# Mutating a minibinder against a tail assembly chaperone

Target, the tail assembly chaperone: MSDDLFDGPGSADVINWEDLEKRLLLVQPLELKVGVPTKNYGPKDAIEANVHVLDGPEAGSVYRNGYVFPLVLQGQIKGNIGTGRFNLGRLGKGVPKPGQKPPWTLSEPTEDEKALARKYLASDKFQQNMAAPVAAATAPADDPWSNNSAEPPF

Starting binder: QYYYSPYYYLLNLYLSALRRDLEAALAIAKKRFGAGSEEAKIVEAMLDAVEDQLSKHEDDQPVPASERR

In silico complex, binder last:
């Protein structure tokens, strides 16, 4: 197998939560990932998720199979792991415990925010985002080297 | 540059495993005794303490997949 269409597991973009502060996020948790290596402090557990950004300058973008490391966010989304369901909320900082940084949290969505999410879920953009391969988002739409009798894809 | 602090590496390794065990114990306690039970509250307090320690460096960046081989 010499194709370069697929990266190894865990090749999703790194999510920088500071860039997403105050953004409305639609999160689809996929799987608990045990022991993901980190640069300075060793392995940490993360929830692998699709994270869609619904407003702001990156509106309509998605982090496919990204890792959610913040523990409060993990607690908010873990109930939906693997179900296909979504968690919706505006990313913000909660009240810190003494001596700790404010935690990242998703706030309870307003009705307007729910409506925006429903509109996004019905959109062509959502379909395009979910149709792209995770490891090779720019890969050809069809595999032209497939021998499976798709008539000549040329 | 995977680690500059072996103490935090080992601490996070142990605390992550403990967190997973406490999550399982909490699920059991809630199922058996109810979410508001003393049993669930005790496990929840232990989980909170473990997560407090883990959160001190939660903004650390993951190693890119290309570097995990």
């Amino acid at each position: 197998m010499s194709d370069d269409l697929f990266d190894g597991p865990g090749s999703a973009d790194v999510i920088n939560w500071e860039d997403l502060e105050k953004r409305l996020l639609l999160v689809q948790p996929l799987e608990l990932k045990v022991g993901v290596p980190t640069k300075n402090y060793g392995p940490k557990d993360a929830i692998e998720a699709n994270v869609h950004v619904l407003d702001g300058p990156e509106a309509g973008s998605v982090y496919r199979n990204g890792y959610v490391f913040p523990l409060v966010l993990q607690g908010q989304i873990k109930g939906n792991i693997g179900t296909g369901r979504f968690n919706l909320g505006r990313l913000g900082k909660g009240v810190p415990k003494p001596g700790q940084k404010p935690p990242w949290t998703l706030s309870e969505p307003t009705e307007d925010e729910k409506a925006l999410a429903r509109k996004y879920l019905a959109s062509d953009k959502f379909q395009q985002n979910m149709a792209a391969p995770v490891a090779a988002a720019t890969a050809p739409a069809d595999d032209p080297w497939s021998n499976n009798s798709a008539e000549p894809p040329f | 540059q995977y680690y500059y602090s072996p103490y935090y590496y080992l601490l996070n390794l142990y605390l992550s495993a403990l967190r997973r065990d406490l999550e399982a114990a909490l699920a059991i306690a809630k199922k058996r005794f109810g979410a508001g039970s003393e049993e669930a509250k005790i496990v929840e307090a232990m989980l909170d303490a473990v997560e407090d320690q883990l959160s001190k460096h939660e903004d650390d960046q993951p190693v890119p997949a290309s570097e995990r081989r």

All structures were computer models, and their effects on binding were predicted rather than measured.

## S5A+R20H

Binder Ser5 only grazed target Asn40, whereas Arg20, on helix 1, lay against target Val34 and formed a salt bridge with Asp45. With S5A+R20H introduced, the predicted verdict was impaired binding. No reliable pose emerged. Histidine is shorter than arginine and mostly neutral, so a lost salt bridge is plausible, though S5A may have contributed.

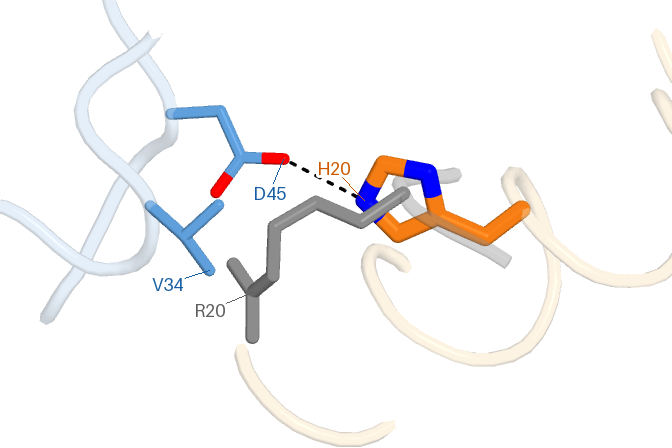
R20H beside target Val34 and Asp45, with the old side chain gray, the new one orange and the target residues blue. Throughout, dashed lines are the polar contacts of just the one model drawn; the discussion ignores those that don't recur across predictions.

## Y2F+H57D

Binder Tyr2 brushed target Lys39 and Asn40. His57, in the loop after helix 2, rested on target Tyr41 and hydrogen-bonded to Lys44 through its own backbone. The thing to know about Y2F+H57D is that it weakened the modelled interaction. The binder could not be placed with confidence; perhaps a small carboxylate substituted poorly for a ring against Tyr41.

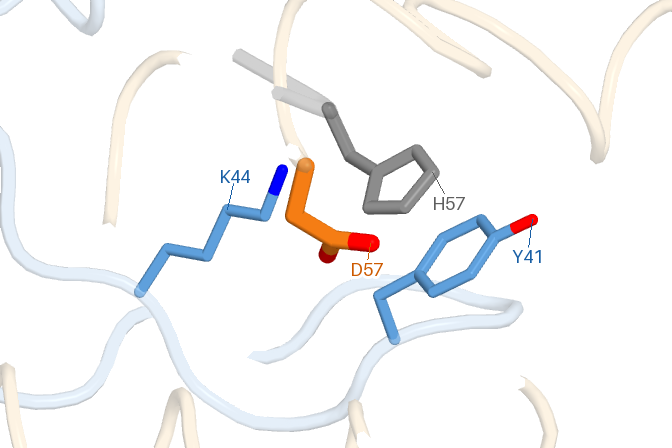
H57D with target Tyr41 and Lys44.

## S16P+D60E

Ser16, on binder helix 1, skimmed target Pro43, Lys44 and Asp45, while binder Asp60 made a web of hydrogen bonds to the target loop from Thr38 to Tyr41. S16P+D60E was predicted to disfavor complex formation strongly. There was no dependable pose, and either mutation could be responsible: proline disrupts helical hydrogen bonding, and glutamate's extra methylene could push the carboxylate out of register.

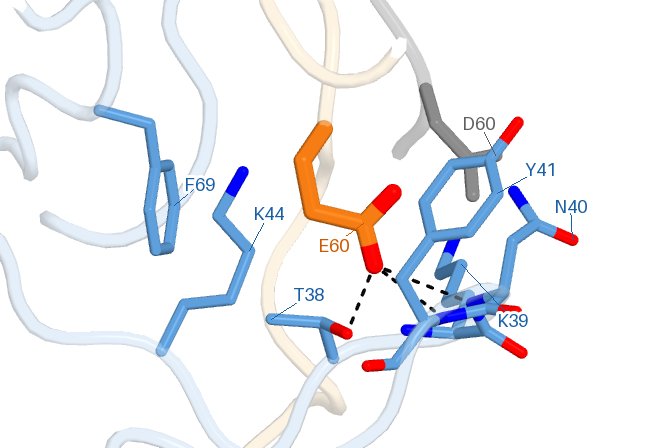
D60E with target Thr38 to Tyr41, Lys44 and Phe69.

## D60T+Q61R

Next to that Asp60 network, binder Gln61 leaned on target Lys39 and shared a main-chain hydrogen bond with it. Relative to the parent, D60T+Q61R lowered the computed affinity. The binding geometry was uncertain. Threonine cannot mimic a carboxylate, and arginine may have been unwelcome beside Lys39.

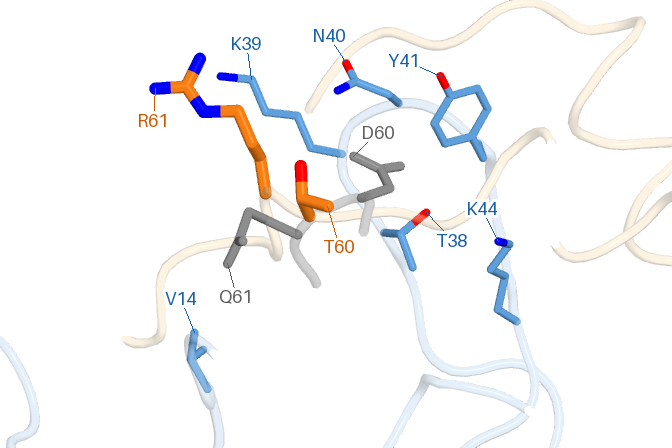
D60T+Q61R with target Val14, Thr38 to Tyr41 and Lys44.

## S16R+R20E

This pair moved the binder's arginine one helical turn, from position 20, which engaged target Val34 and Asp45, to the lightly contacting position 16. The variant was expected to be less able to bind. It gave no trustworthy pose. Glu20 probably repelled target Asp45, and the relocated arginine apparently did not compensate.

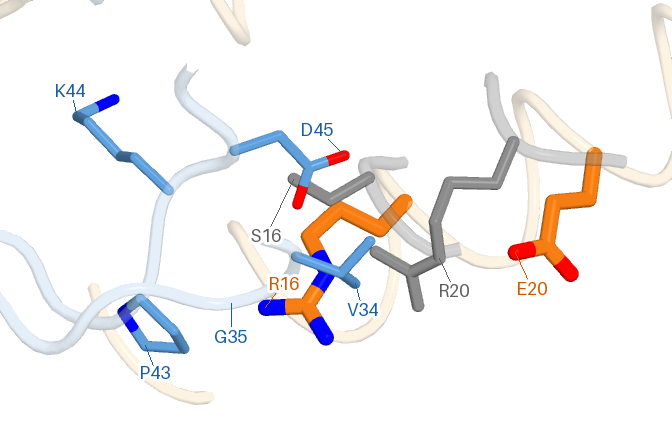
S16R+R20E with target Val34, Gly35 and Pro43 to Asp45.

## D48V+D52E

On binder helix 2, Asp48 just reached target Lys97, while Asp52 lay along that lysine in a salt bridge. Against the parent, D48V+D52E lost on predicted affinity. The new contacts could not be established. Removing one acid and lengthening the other may have spoiled the polar site around the lysine.

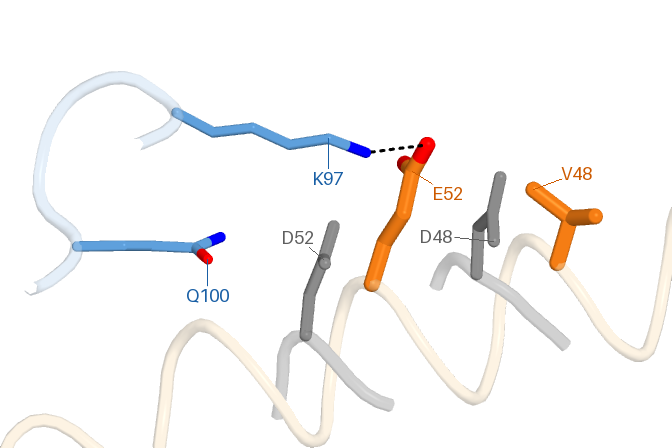
D48V+D52E with target Lys97 and Gln100.

## Y4P+L13M

Tyr4, in the binder's N-terminal loop, sat against target Asn40, and Leu13, on helix 1, grazed target Pro43. With Y4P+L13M in place, the computed verdict was essentially no change, and the parent was kept. Pro4 only skimmed target Thr38 to Gly42, while Met13 settled onto Pro43. A small loss and gain may have cancelled, or neither contact mattered much.

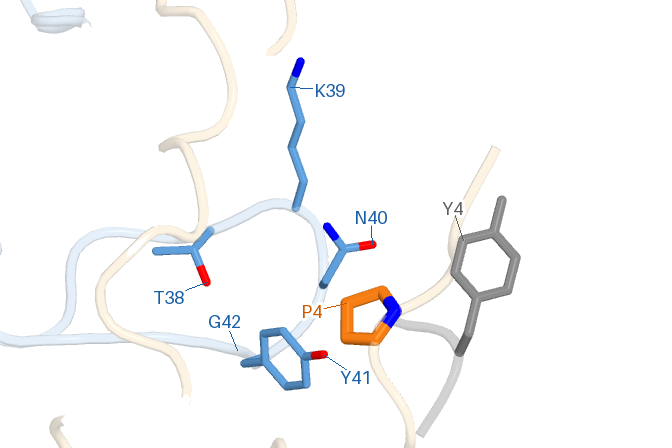
Y4P alongside target Thr38 to Gly42.

## Q1F+D48V

The binder's terminal Gln1 had no persistent target contact, and Asp48 was at the edge of target Lys97. The main point about Q1F+D48V is that it weakened the predicted interaction. No clear pose resulted. Valine, a poor helix former with nothing polar to offer lysine, was now common to two losing variants, although neither isolated it.

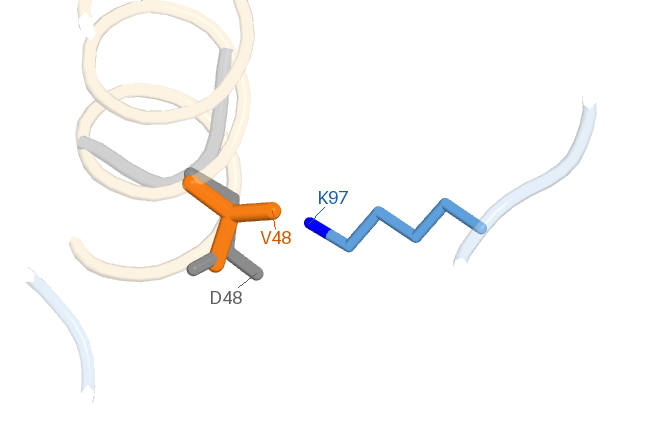
D48V beside target Lys97.

## E23D+S55T

Glu23, on binder helix 1, formed a salt bridge with target Lys78, and Ser55, on helix 2, hydrogen-bonded to target Gln100. By prediction, E23D+S55T favored complex formation, and it became the parent. Asp23 kept the salt bridge and also nestled against Lys78. Thr55 only brushed target Leu71 and Gln100, but binder Asp52 picked up a hydrogen bond to Gln100. The shorter acid may have allowed a closer fit, though the credit cannot be divided between the mutations.

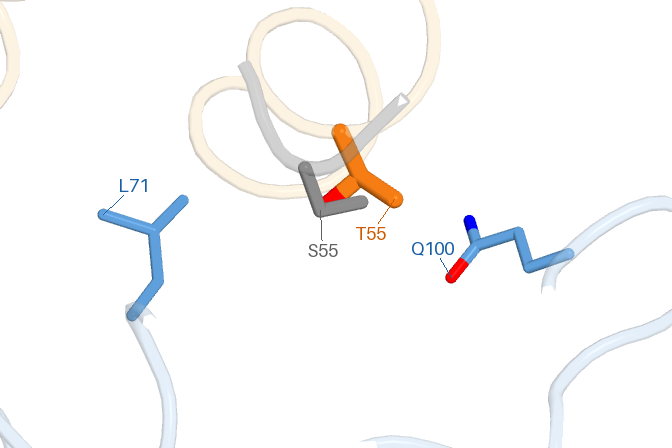
S55T with target Leu71 and Gln100.

## N12F+L13M

In the new parent's helix 1, Asn12 hydrogen-bonded to the backbone of target Tyr41, and Leu13 rested on target Pro43. Relative to that parent, N12F+L13M lowered the expected affinity. Phe12 made only glancing contact with target Tyr41, Pro43 and Lys44, Met13 stayed on Pro43, and binder Tyr4 came off target Asn40. The lost hydrogen bond is the likelier cause, since methionine preserved its contact.

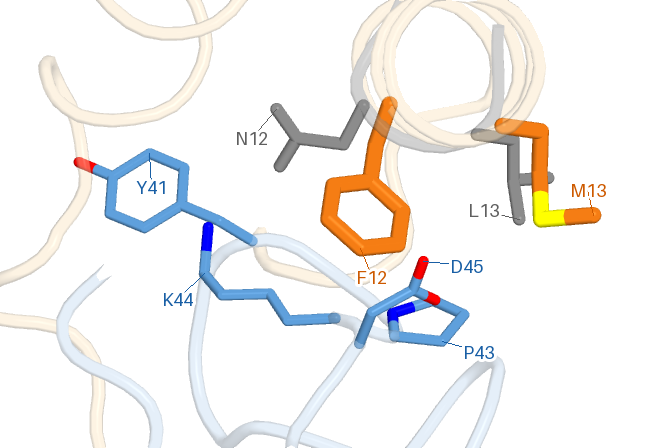
N12F+L13M with target Tyr41 and Pro43 to Asp45.

## D52E+E58Q

Binder Asp52 now linked target Lys97 and Gln100, while binder Glu58, just past helix 2, lightly touched target Lys44 and Leu71. D52E+E58Q was predicted to leave the binder less able to bind. Gln58 gained a hydrogen bond to the Leu71 backbone. Glu52 still lay against Lys97 and bonded to Gln100 through its own backbone, but the salt bridge was gone, as was binder Leu13's packing against target Pro43. Those losses seem to have outweighed the new bond.

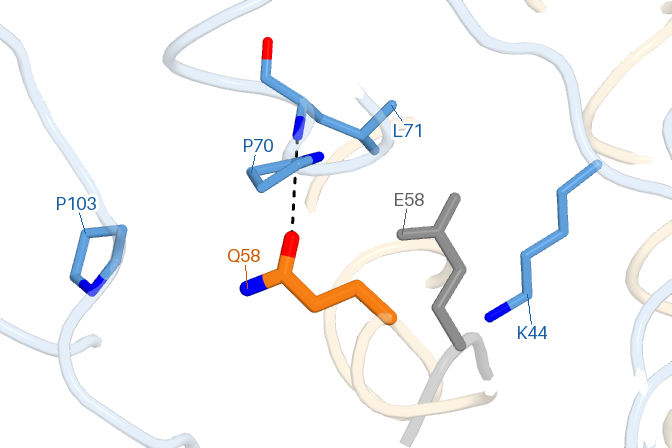
E58Q with target Lys44, Pro70, Leu71 and Pro103, the old binder superposed on the new pose.

## R20H+E67L

Binder Arg20 still held target Val34 and Asp45, whereas Glu67, in the binder's tail, had no stable partner. Against the parent, R20H+E67L lost heavily on computed affinity. No convincing pose was found. Every variant so far that replaced Arg20 had suffered, suggesting that its reach and charge mattered, although a second mutation was always present.

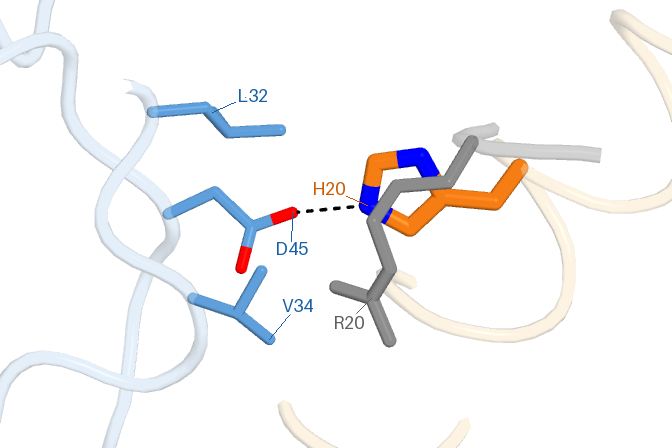
R20H with target Leu32, Val34 and Asp45.

## Y9S+Q61D

Tyr9, on binder helix 1, covered target Gly42 and Pro43, while binder Gln61 no longer had a consistent contact in this parent. Once Y9S+Q61D was introduced, the predicted verdict was improvement, and both mutations were carried forward.

The binder shifted on the target. Ser9 merely grazed Pro43, while Asp61 hydrogen-bonded to target Trp104 and, through its backbone, to Asn40. Binder Asn12 switched its hydrogen bond from the backbone of target Tyr41 to that of Pro43. Binder Arg19 came to rest on target Leu71, the backbone of binder Leu54 bonded to target Lys44, and binder Asp52 let go of target Gln100. An indole NH is a good partner for aspartate, and removing the bulky tyrosine may have permitted the shift, so either mutation could have helped.

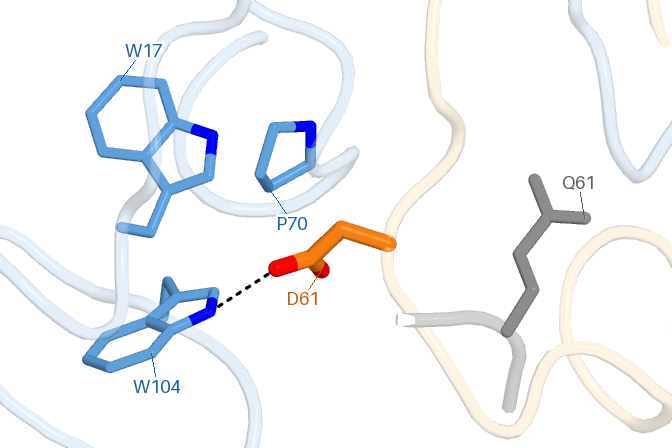
Q61D with target Trp17, Pro70 and Trp104, the old binder superposed on the new pose.

## L13F+D48S

After that shift, binder Leu13 scarcely reached target Pro43, and binder Asp48 formed a salt bridge with target Lys97. The thing to know about L13F+D48S is that it strengthened the modelled interaction, making it the parent. Phe13 found no lasting target contact, and Ser48 hydrogen-bonded to Lys97. Unlike valine, serine preserved a polar partner for the lysine, but these contacts do not explain the gain.

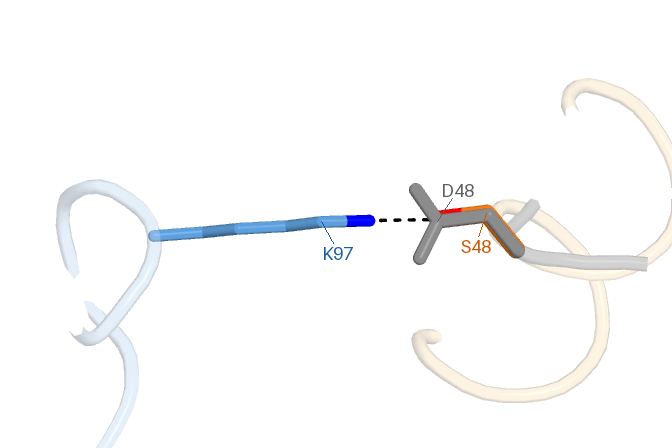
D48S beside target Lys97.

## E51N+P64M

Glu51, on binder helix 2, lay against target Leu71, and Pro64, in the tail, sat among target Val14, Tyr67 and Phe69. E51N+P64M was computed to disfavor complex formation by a wide margin. The pose was unresolved. A compact proline ring probably suited that aromatic patch better than flexible methionine, and shortening residue 51 may also have cost contact with Leu71.

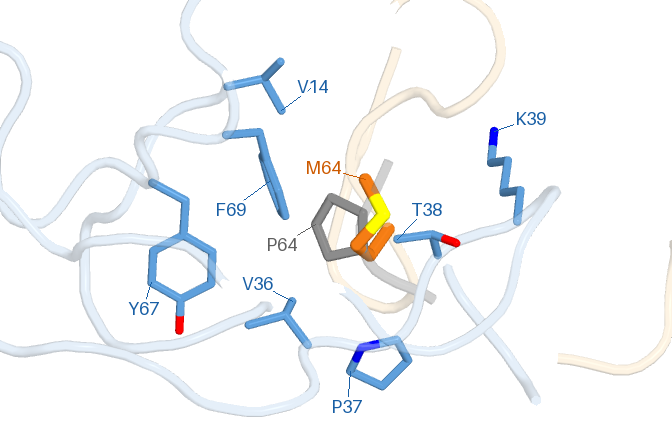
P64M with target Val14, Val36 to Lys39, Tyr67 and Phe69.

## R20S+P62Q

Binder Arg20 remained on target Val34 and Asp45, and binder Pro62 was tucked against target Thr38, Tyr41, Lys44 and Phe69. Relative to the parent, R20S+P62Q sharply lowered the predicted affinity. No reliable complex was obtained. Serine could not reproduce the salt bridge, and glutamine presumably gave up proline's rigidity and fit; their separate costs are unknown.

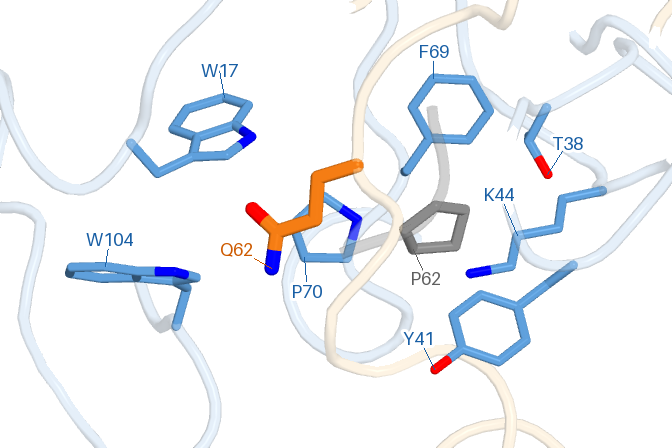
P62Q with target Trp17, Thr38, Tyr41, Lys44, Phe69, Pro70 and Trp104.

## Y9S+L13F+E23D+D48S+S55T+Q61D

The best design combined E23D+S55T, Y9S+Q61D and L13F+D48S. It was predicted to bind far better than the starting binder, with a confidently modelled interface.

Final binder: QYYYSPYYSLLNFYLSALRRDLDAALAIAKKRFGAGSEEAKIVEAMLSAVEDQLTKHEDDDPVPASERR

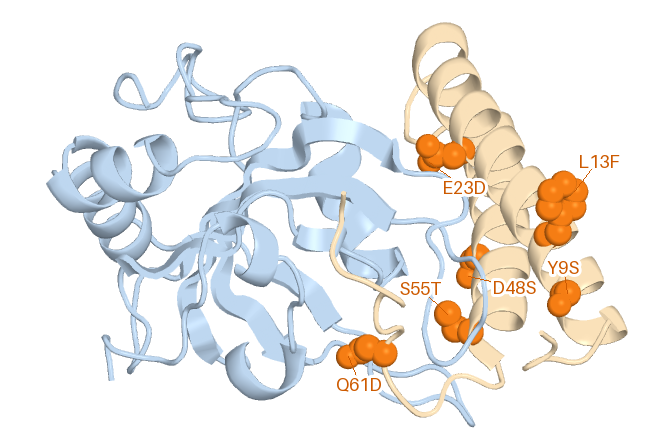
The final complex, with the target pale blue, the binder pale orange and the side chains that differ from the start as orange spheres.

On the binder's helices, the predictions favored complementary charge: arginine at 20 for target Val34 and Asp45, and short acids at 23 and 52 for target Lys78 and Lys97. Small polar side chains supplied hydrogen bonds, from Ser48 to target Lys97 and from Asn12 to target Pro43 and Lys44. Binder Arg19, Glu51, Leu54 and Thr55 surrounded target Leu71, with Arg19 also bonding to target Gln74.

In the binder's tail, they favored aspartate at 61 against target Trp17 and Trp104, and prolines at 62 and 64 on the aromatic surface around target Phe69. The tail's backbone hydrogen-bonded along the target loop from Pro37 to Tyr41, flanked by salt bridges from binder Glu58 to target Lys44 and from binder Arg68 to target Asp13.

The predictions argued against replacing binder Arg20, Asp60, Pro62 or Pro64, lengthening Asp52, or introducing phenylalanine at 12, proline at 16, valine at 48 or aspartate at 57. Because every variant carried a pair of mutations, each of these single-position preferences remains an inference.